Biochemist: What is the target, and where does the binder sit?

Structural biologist: It is a Gag protein from Clathrus columnatus, possibly just one domain of it. The site is mostly helical, with a contribution from the start of the chain. All structures and binding effects here are computed rather than measured.

Biochemist: The target sequence is MWIQSMFPRADNNRLKGEQNWLPWAQTMKDLLENISLWKIIMGEEPKPSPKSPEFEIWKAKDSYIRIAYSQCVKQEIIPKLAGLDEKQAWDLMENEFKQSGTGSIVY

The starting 64-residue minibinder is SLEEEIEELLAKLPPKVQDILRELSKNASPETEKEVVKDFIYRREKEKEYERRRRRRRRGGRSQ

Structure prediction before any mutation:
Amino acid sequence: MWIQSMFPRADNNRLKGEQNWLPWAQTMKDLLENISLWKIIMGEEPKPSPKSPEFEIWKAKDSYIRIAYSQCVKQEIIPKLAGLDEKQAWDLMENEFKQSGTGSIVY
Amino acid sequence: SLEEEIEELLAKLPPKVQDILRELSKNASPETEKEVVKDFIYRREKEKEYERRRRRRRRGGRSQ
């Protein structure tokens, strides 16, 4: 299975905003969970101390996820993510694009 | 080659870090793998630069 090719990079599949948040987020969650990166985004694998030996491993996961985001959102969203780690970036997009008062939750 | 460039970049990193970056990128295109490795190295070098500057300020701030 070619997981990297399944990420929604094509212009018509990228995150555009509220109008395609739910399917985009479910796709991203499924893909990131398949490669064992979803727990870090959910805060279940917290950012380690910079002095910890696990910090370099966390940074590798962070870099992968941030590159995936930048490839999978429309260009106008990319600057909003600048300076954020992978969890902060996800939380920002969810907060901005998830419809308020929804009965559905992306997990 | 692009693969040789990636290996040169990875060789600068601890073996454990090389392993995780290769595993994360095993199904990625070489272009995506290079972007991930370059971002990792960039962030690592910036953190080292920041820590070096902070230590210099800390030493200077102690001299009162």

Each mutant is compared with the parent, the best binder so far. What happens to binding with p.Ala28Ile + p.Asp39Asn?

Structural biologist: It likely drops sharply, and no reliable complex emerges. The binder's loop residue Ala28 only grazes target Gln4, but Asp39, on its third helix, hydrogen-bonds to target Ser63, lies against Ile67 and forms a salt bridge with Arg66. Asparagine lacks the charge for that bridge, though the bulkier isoleucine could also be responsible.

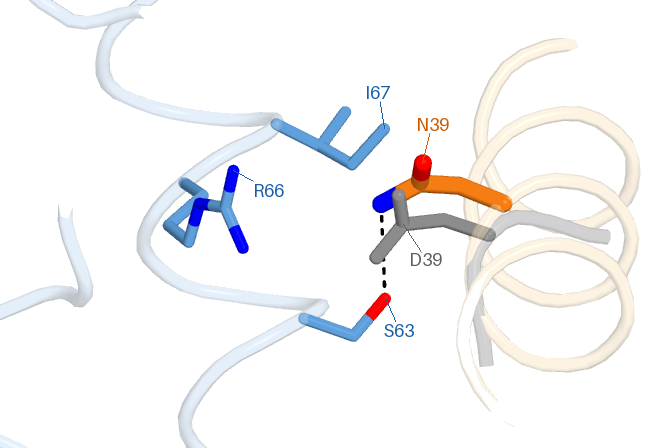
The p.Asp39Asn substitution beside target Ser63, Arg66 and Ile67, with the old side chain gray, the new one orange and target residues blue. These views use one predicted model apiece and draw its polar contacts as dashes; the discussion ignores those that don't recur across predictions.

Biochemist: What is your verdict on p.Leu24Val + p.Thr32Ala + p.Asp39Leu + p.Arg44Leu?

Structural biologist: Strongly unfavourable in the prediction, with no credible placement. Leu24, on the binder's second helix, nestles among target Leu37, Ala60, Lys61 and Tyr64, and valine has less reach. The other substitutions remove the groups that hydrogen-bond to target Gln71 and Ser63 and pair with Arg66 and Glu56. The blame cannot be divided.

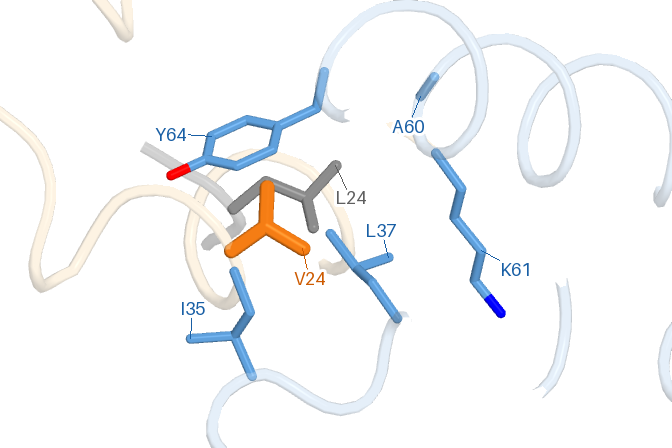
The p.Leu24Val substitution among target Leu37, Ala60, Lys61 and Tyr64.

Biochemist: How does p.Val36Leu + p.Arg43Trp fare against the parent?

Structural biologist: Far worse, by prediction, and its position is uncertain. The binder's Val36 fits against target Ser63, Tyr64 and Ile67, where leucine may be too long. Tryptophan also gives up the salt bridge from binder Arg43 to target Asp62.

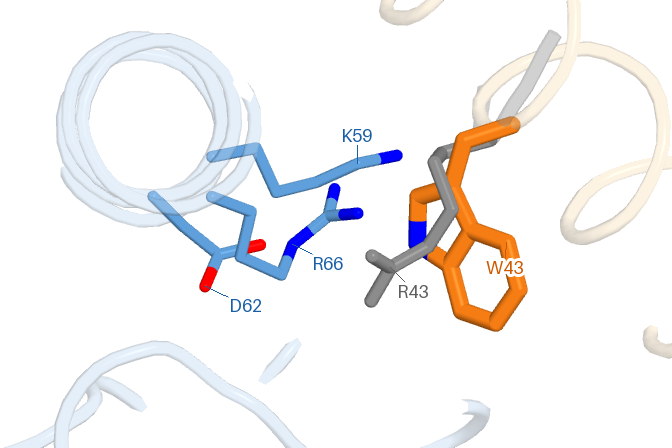
The p.Arg43Trp substitution, laid onto the parent's pose, near target Lys59, Asp62 and Arg66.

Biochemist: Would binding be better or worse after p.Leu24Asn?

Structural biologist: Much worse, the prediction says, with no convincing complex. This lone substitution puts a polar amide where leucine meets target Leu37, Ala60, Tyr64 and Lys61. That patch probably needs a hydrophobic partner, since burying an amide without hydrogen bonds is costly.

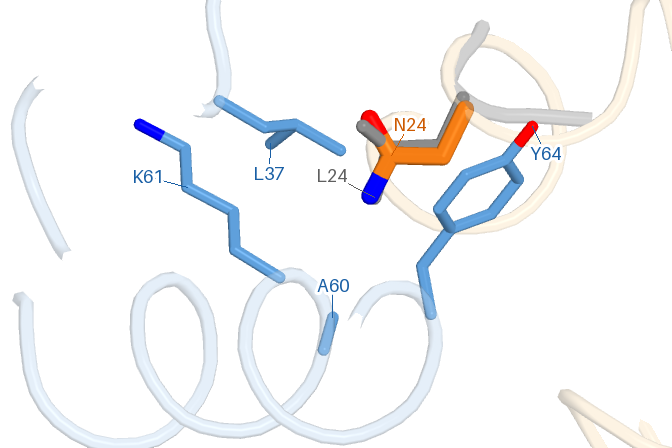
The p.Leu24Asn substitution beside target Leu37, Ala60, Lys61 and Tyr64.

Biochemist: Is the effect of p.Val17Asn + p.Arg44Phe positive, negative or null?

Structural biologist: Strongly negative for predicted affinity, and the binder finds no settled position. Both original residues meet target Glu56, Val17 by packing and Arg44 through a salt bridge. Phenylalanine cannot pair with that charge, and asparagine suits a helix poorly, so either could matter.

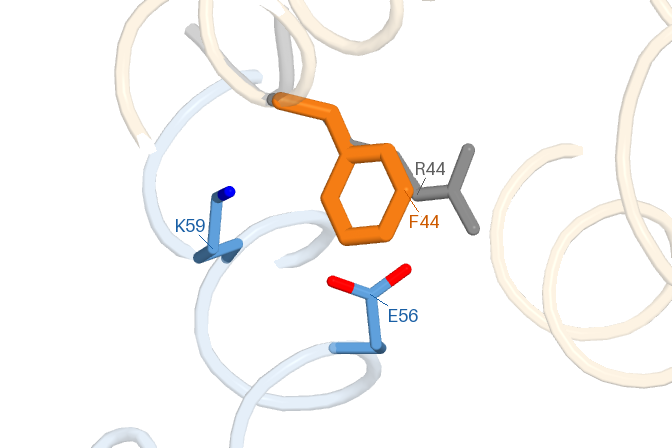
The p.Arg44Phe substitution, laid onto the parent's pose, near target Glu56 and Lys59.

Biochemist: What happens to binding with p.Glu35Phe?

Structural biologist: It likely falls steeply, leaving no trustworthy complex. The binder's Glu35 rests against target Ile67. A hydrophobic replacement sounds suitable, but a large, rigid ring may not fit there.

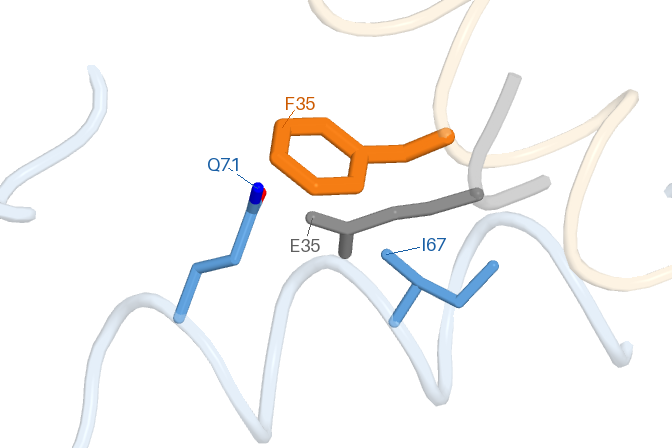
The p.Glu35Phe substitution near target Ile67 and Gln71.

Biochemist: What verdict would you give p.Ser25Thr?

Structural biologist: Favourable; predicted binding goes up, and this mutant becomes the parent. Ser25, on the binder's second helix, hardly reaches target Tyr64, whereas threonine packs against it. The extra methyl group probably fills a small gap beside the ring.

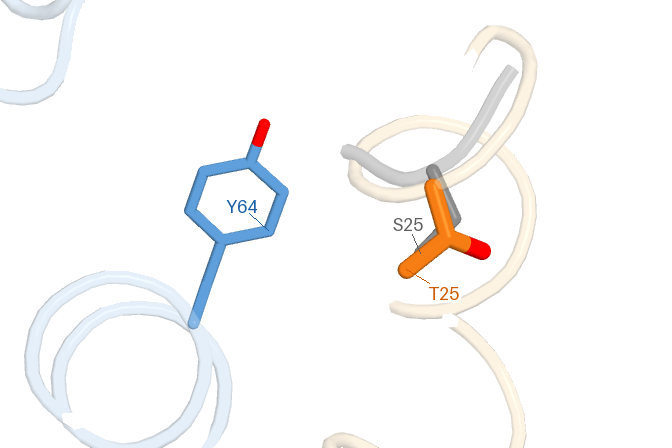
The p.Ser25Thr substitution beside target Tyr64.

Biochemist: How does p.Ala28Asn + p.Glu47Asp compare?

Structural biologist: It is predicted to fare better, and both substitutions carry forward. In the binder's loop, Ala28 simply rests on target Gln4, while asparagine hydrogen-bonds to Gln4 and Tyr64 and packs against the latter. On the third helix, the shorter Asp47 trades contact with target Phe55 for a salt bridge to Lys59. Either or both could supply the gain.

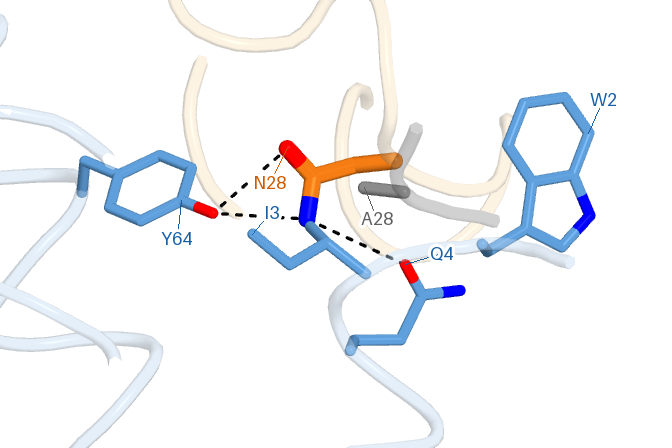
The p.Ala28Asn substitution near target Trp2, Ile3, Gln4 and Tyr64.

Biochemist: Better or worse after p.Phe40Tyr?

Structural biologist: Neither; predicted binding is similar, so the parent stays. Both rings lie against target Lys59 and Ala60, with a backbone hydrogen bond to Ser63, and the hydroxyl gains no partner. Elsewhere, binder Arg44 loses its bridge to target Glu56, while binder Arg43 escapes the like charge of target Lys59, changes that may offset each other.

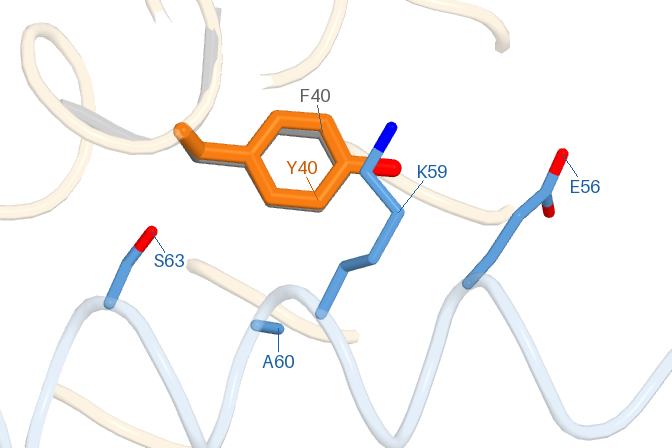
The p.Phe40Tyr substitution near target Glu56, Lys59, Ala60 and Ser63.

Biochemist: What is the effect of p.Lys26Pro + p.Asp47Gly?

Structural biologist: Heavily negative in the prediction, with no dependable placement. The binder's Lys26 only brushes target Trp2, but proline could distort its loop. Glycine removes the bridge to target Lys59 and may loosen the binder's third helix.

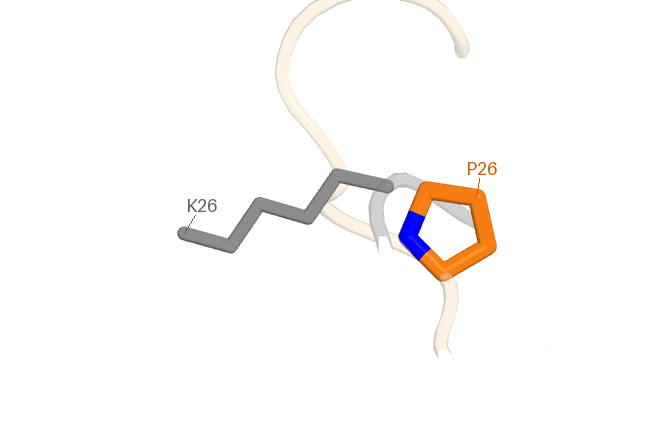
The p.Lys26Pro substitution, laid onto the parent's pose, with no target residue close enough to draw.

Biochemist: What happens with p.Glu35Ala?

Structural biologist: Binding likely stays put, and the parent is kept. Alanine still touches target Ile67, so the binder's carboxylate seems dispensable here. That fits the idea that phenylalanine's trouble at this position is bulk.

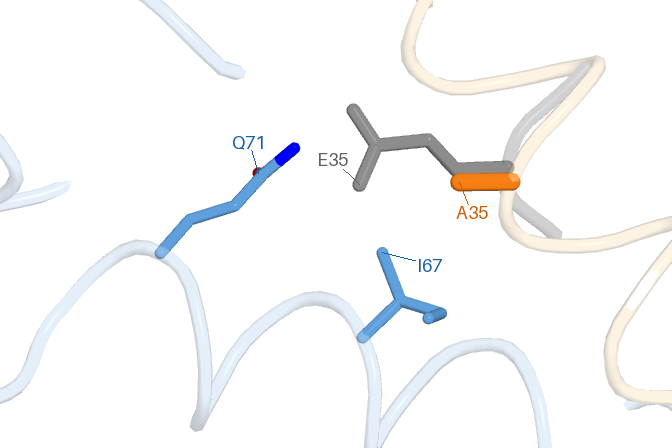
The p.Glu35Ala substitution near target Ile67 and Gln71.

Biochemist: Your verdict on p.Asn28Leu + p.Pro30Glu + p.Asp39Glu + p.Phe40Met?

Structural biologist: Very unfavourable for predicted binding, with no clear docking position. Leucine cannot make Asn28's hydrogen bonds to target Gln4 and Tyr64, glutamate may overreach at Ser63 and Arg66, and methionine removes the ring against Lys59 and Ala60. The binder's Pro30 scarcely meets target Trp2 but may shape the start of its own helix. No single cause stands out.

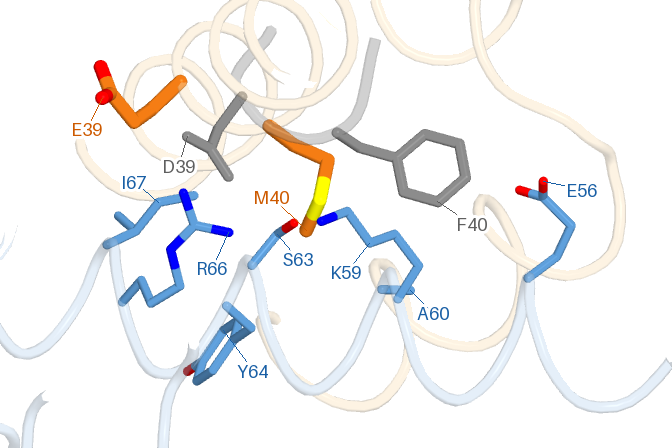
The p.Phe40Met and p.Asp39Glu substitutions near target Lys59, Ala60, Ser63, Arg66 and Ile67.

Biochemist: How does p.Asp39Glu + p.Arg43Glu fare?

Structural biologist: Far worse in the prediction, without a reliable complex. The binder's Arg43 sits near the positive target residues Lys59 and Arg66, so reversing its charge looks attractive. However, target Asp62 is also nearby, and lengthening binder Asp39 may upset its bonds to target Ser63 and Arg66.

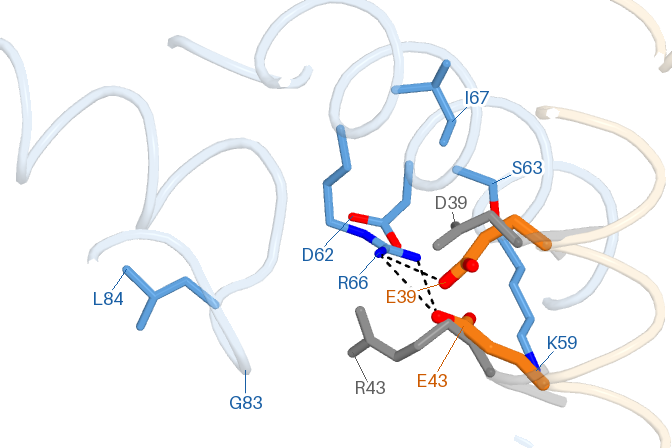
The p.Arg43Glu and p.Asp39Glu substitutions near target Lys59, Asp62, Ser63 and Arg66.

Biochemist: Would binding be better or worse after p.Glu51Ala?

Structural biologist: Neither; it should be similar, and the parent stands. This position, further along the binder's third helix, makes no lasting target contact with either side chain. Binder Arg43 is no longer close to target Lys59, with no evident benefit.

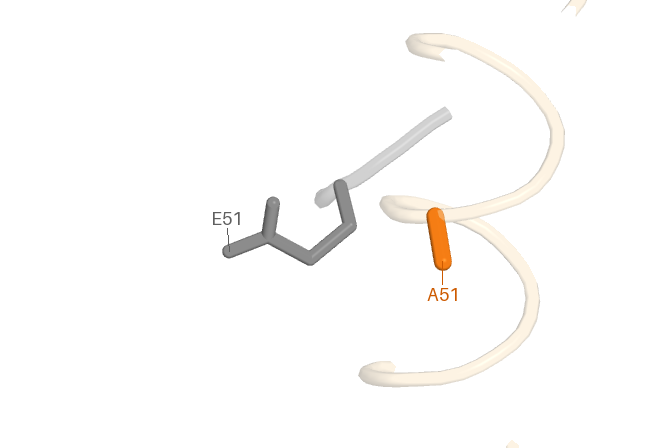
The p.Glu51Ala substitution, with no target residue close enough to draw.

Biochemist: Is p.Leu13Pro + p.Val17Ile + p.Arg43Gln + p.Arg44Asp positive, negative or null?

Structural biologist: Markedly negative for expected affinity, and no placement is convincing. Aspartate replaces Arg44's attraction to target Glu56 with possible repulsion, isoleucine adds bulk beside that same residue, and glutamine alters the contact with target Arg66. The binder's Leu13 has no stable target contact, but proline could disturb the fold. Their effects cannot be separated.

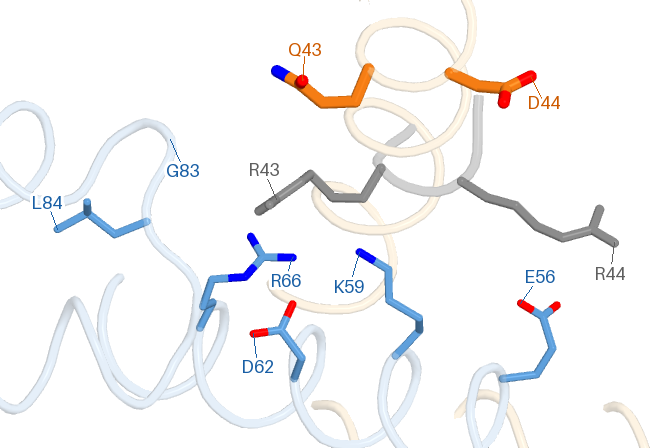
The p.Arg43Gln and p.Arg44Asp substitutions, laid onto the parent's pose, near target Glu56, Lys59, Asp62 and Arg66.

Biochemist: What happens with p.Glu8Ala + p.Pro15Lys + p.Ile20Val + p.Phe40Tyr?

Structural biologist: Binding likely goes up, making this the new parent. Binder positions 8 and 15 make no sustained target contact, and Val20 keeps isoleucine's contact with target Ile57. Tyr40 now hydrogen-bonds to target Glu56, and binder Lys16 comes to rest on Ile57. Meanwhile, binder Val17 leaves target Glu56, and Asn28 loses its bond to target Gln4. Since tyrosine alone is neutral, the gain seems to need at least one accompanying substitution.

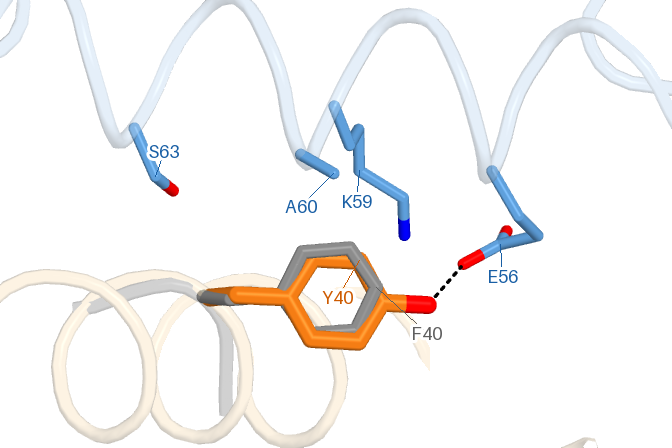
The p.Phe40Tyr substitution beside target Glu56, Lys59, Ala60 and Ser63.

Biochemist: What verdict would you give p.Thr25Ser + p.Tyr40Phe?

Structural biologist: Unfavourable; predicted binding goes down. Serine again scarcely reaches target Tyr64, and position 40 loses its hydrogen bonds to target Glu56 and Ser63. Binder Lys16 also leaves target Ile57. Binder Val17 and Arg44 regain contact with Glu56, apparently without making up the loss.

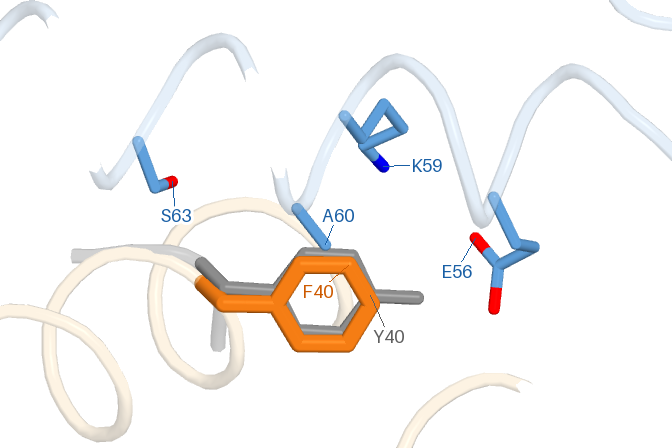
The p.Tyr40Phe substitution near target Glu56, Lys59, Ala60 and Ser63.

Biochemist: How does p.Tyr40Met + p.Asp47Pro compare with the parent?

Structural biologist: It is expected to fare worse. Methionine still packs against target Lys59 and Ala60, but the hydrogen bonds to Glu56 and Ser63 disappear. Proline loses the bridge to Lys59 and may bend the binder's helix. New contacts, including binder Arg44 with target Glu56 and binder Tyr50 with target Arg66, seem not to compensate.

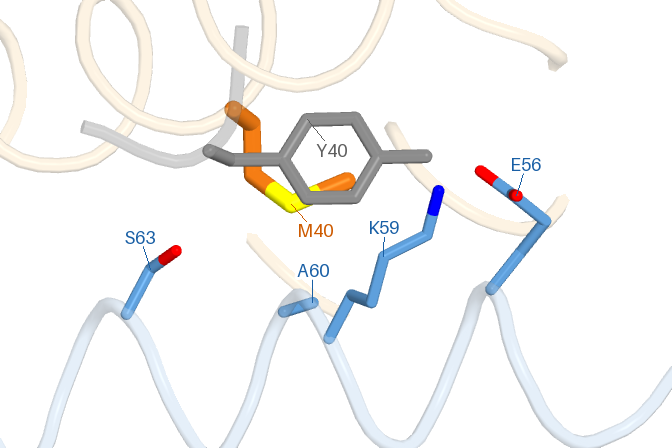
The p.Tyr40Met substitution near target Glu56, Lys59, Ala60 and Ser63.

Biochemist: Better or worse after p.Val17Lys + p.Asn27Ser?

Structural biologist: Much worse, according to the prediction, with no credible complex. The binder's Val17 only skims target Glu56, while Asn27 in the loop rests on target Ile3. Serine may lose that packing, but these modest contacts do not explain so large a drop.

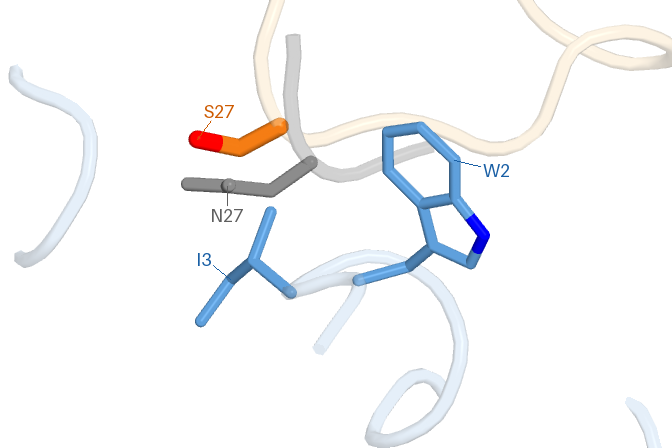
The p.Asn27Ser substitution near target Trp2 and Ile3.

Biochemist: Which design is best overall?

Structural biologist: The one carrying p.Glu8Ala + p.Pro15Lys + p.Ile20Val + p.Ser25Thr + p.Ala28Asn + p.Phe40Tyr + p.Glu47Asp. It is predicted to bind far better than the starting design, with a confidently modelled interface.

Its sequence is SLEEEIEALLAKLPKKVQDVLRELTKNNSPETEKEVVKDYIYRREKDKEYERRRRRRRRGGRSQ

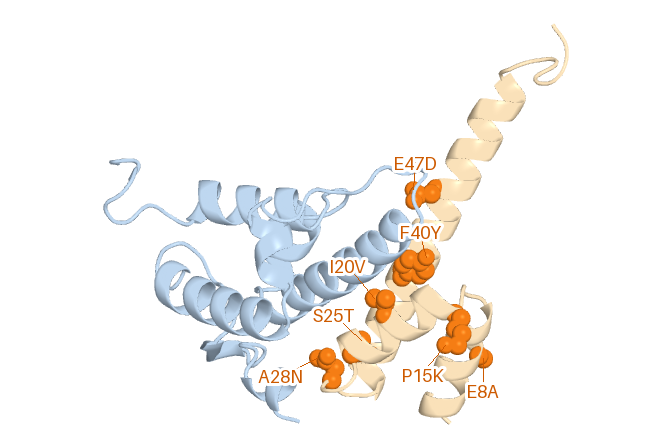
The whole final complex, with the target pale blue, the binder pale orange and side chains that differ from the start as orange spheres.

Biochemist: So what does this target want from a binder?

Structural biologist: The predictions favour two helices and their connecting loop gathered around the target helix that bears Tyr64. The clearest evidence is for hydrophobic leucine at binder position 24, in the patch by target Leu37 and Ala60, and threonine at 25, against Tyr64.

The remaining preferences rest on contacts and combined substitutions. They favour Asn28 bonding to target Tyr64, Thr32 to target Gln4 and Gln71, and a compact Val36 against target Ile67. Short acids at binder positions 39 and 47 pair with target Arg66 and Lys59, and Arg43 with target Asp62. Position 40 suits an aromatic ring, with tyrosine able to reach target Glu56.

The predictions argue against a polar residue at binder position 24 and a bulky ring at 35, where alanine is tolerated. Less certainly, they discourage replacing Asp39, putting an acid at 44 near target Glu56, or introducing proline or glycine into the binder's contact helices.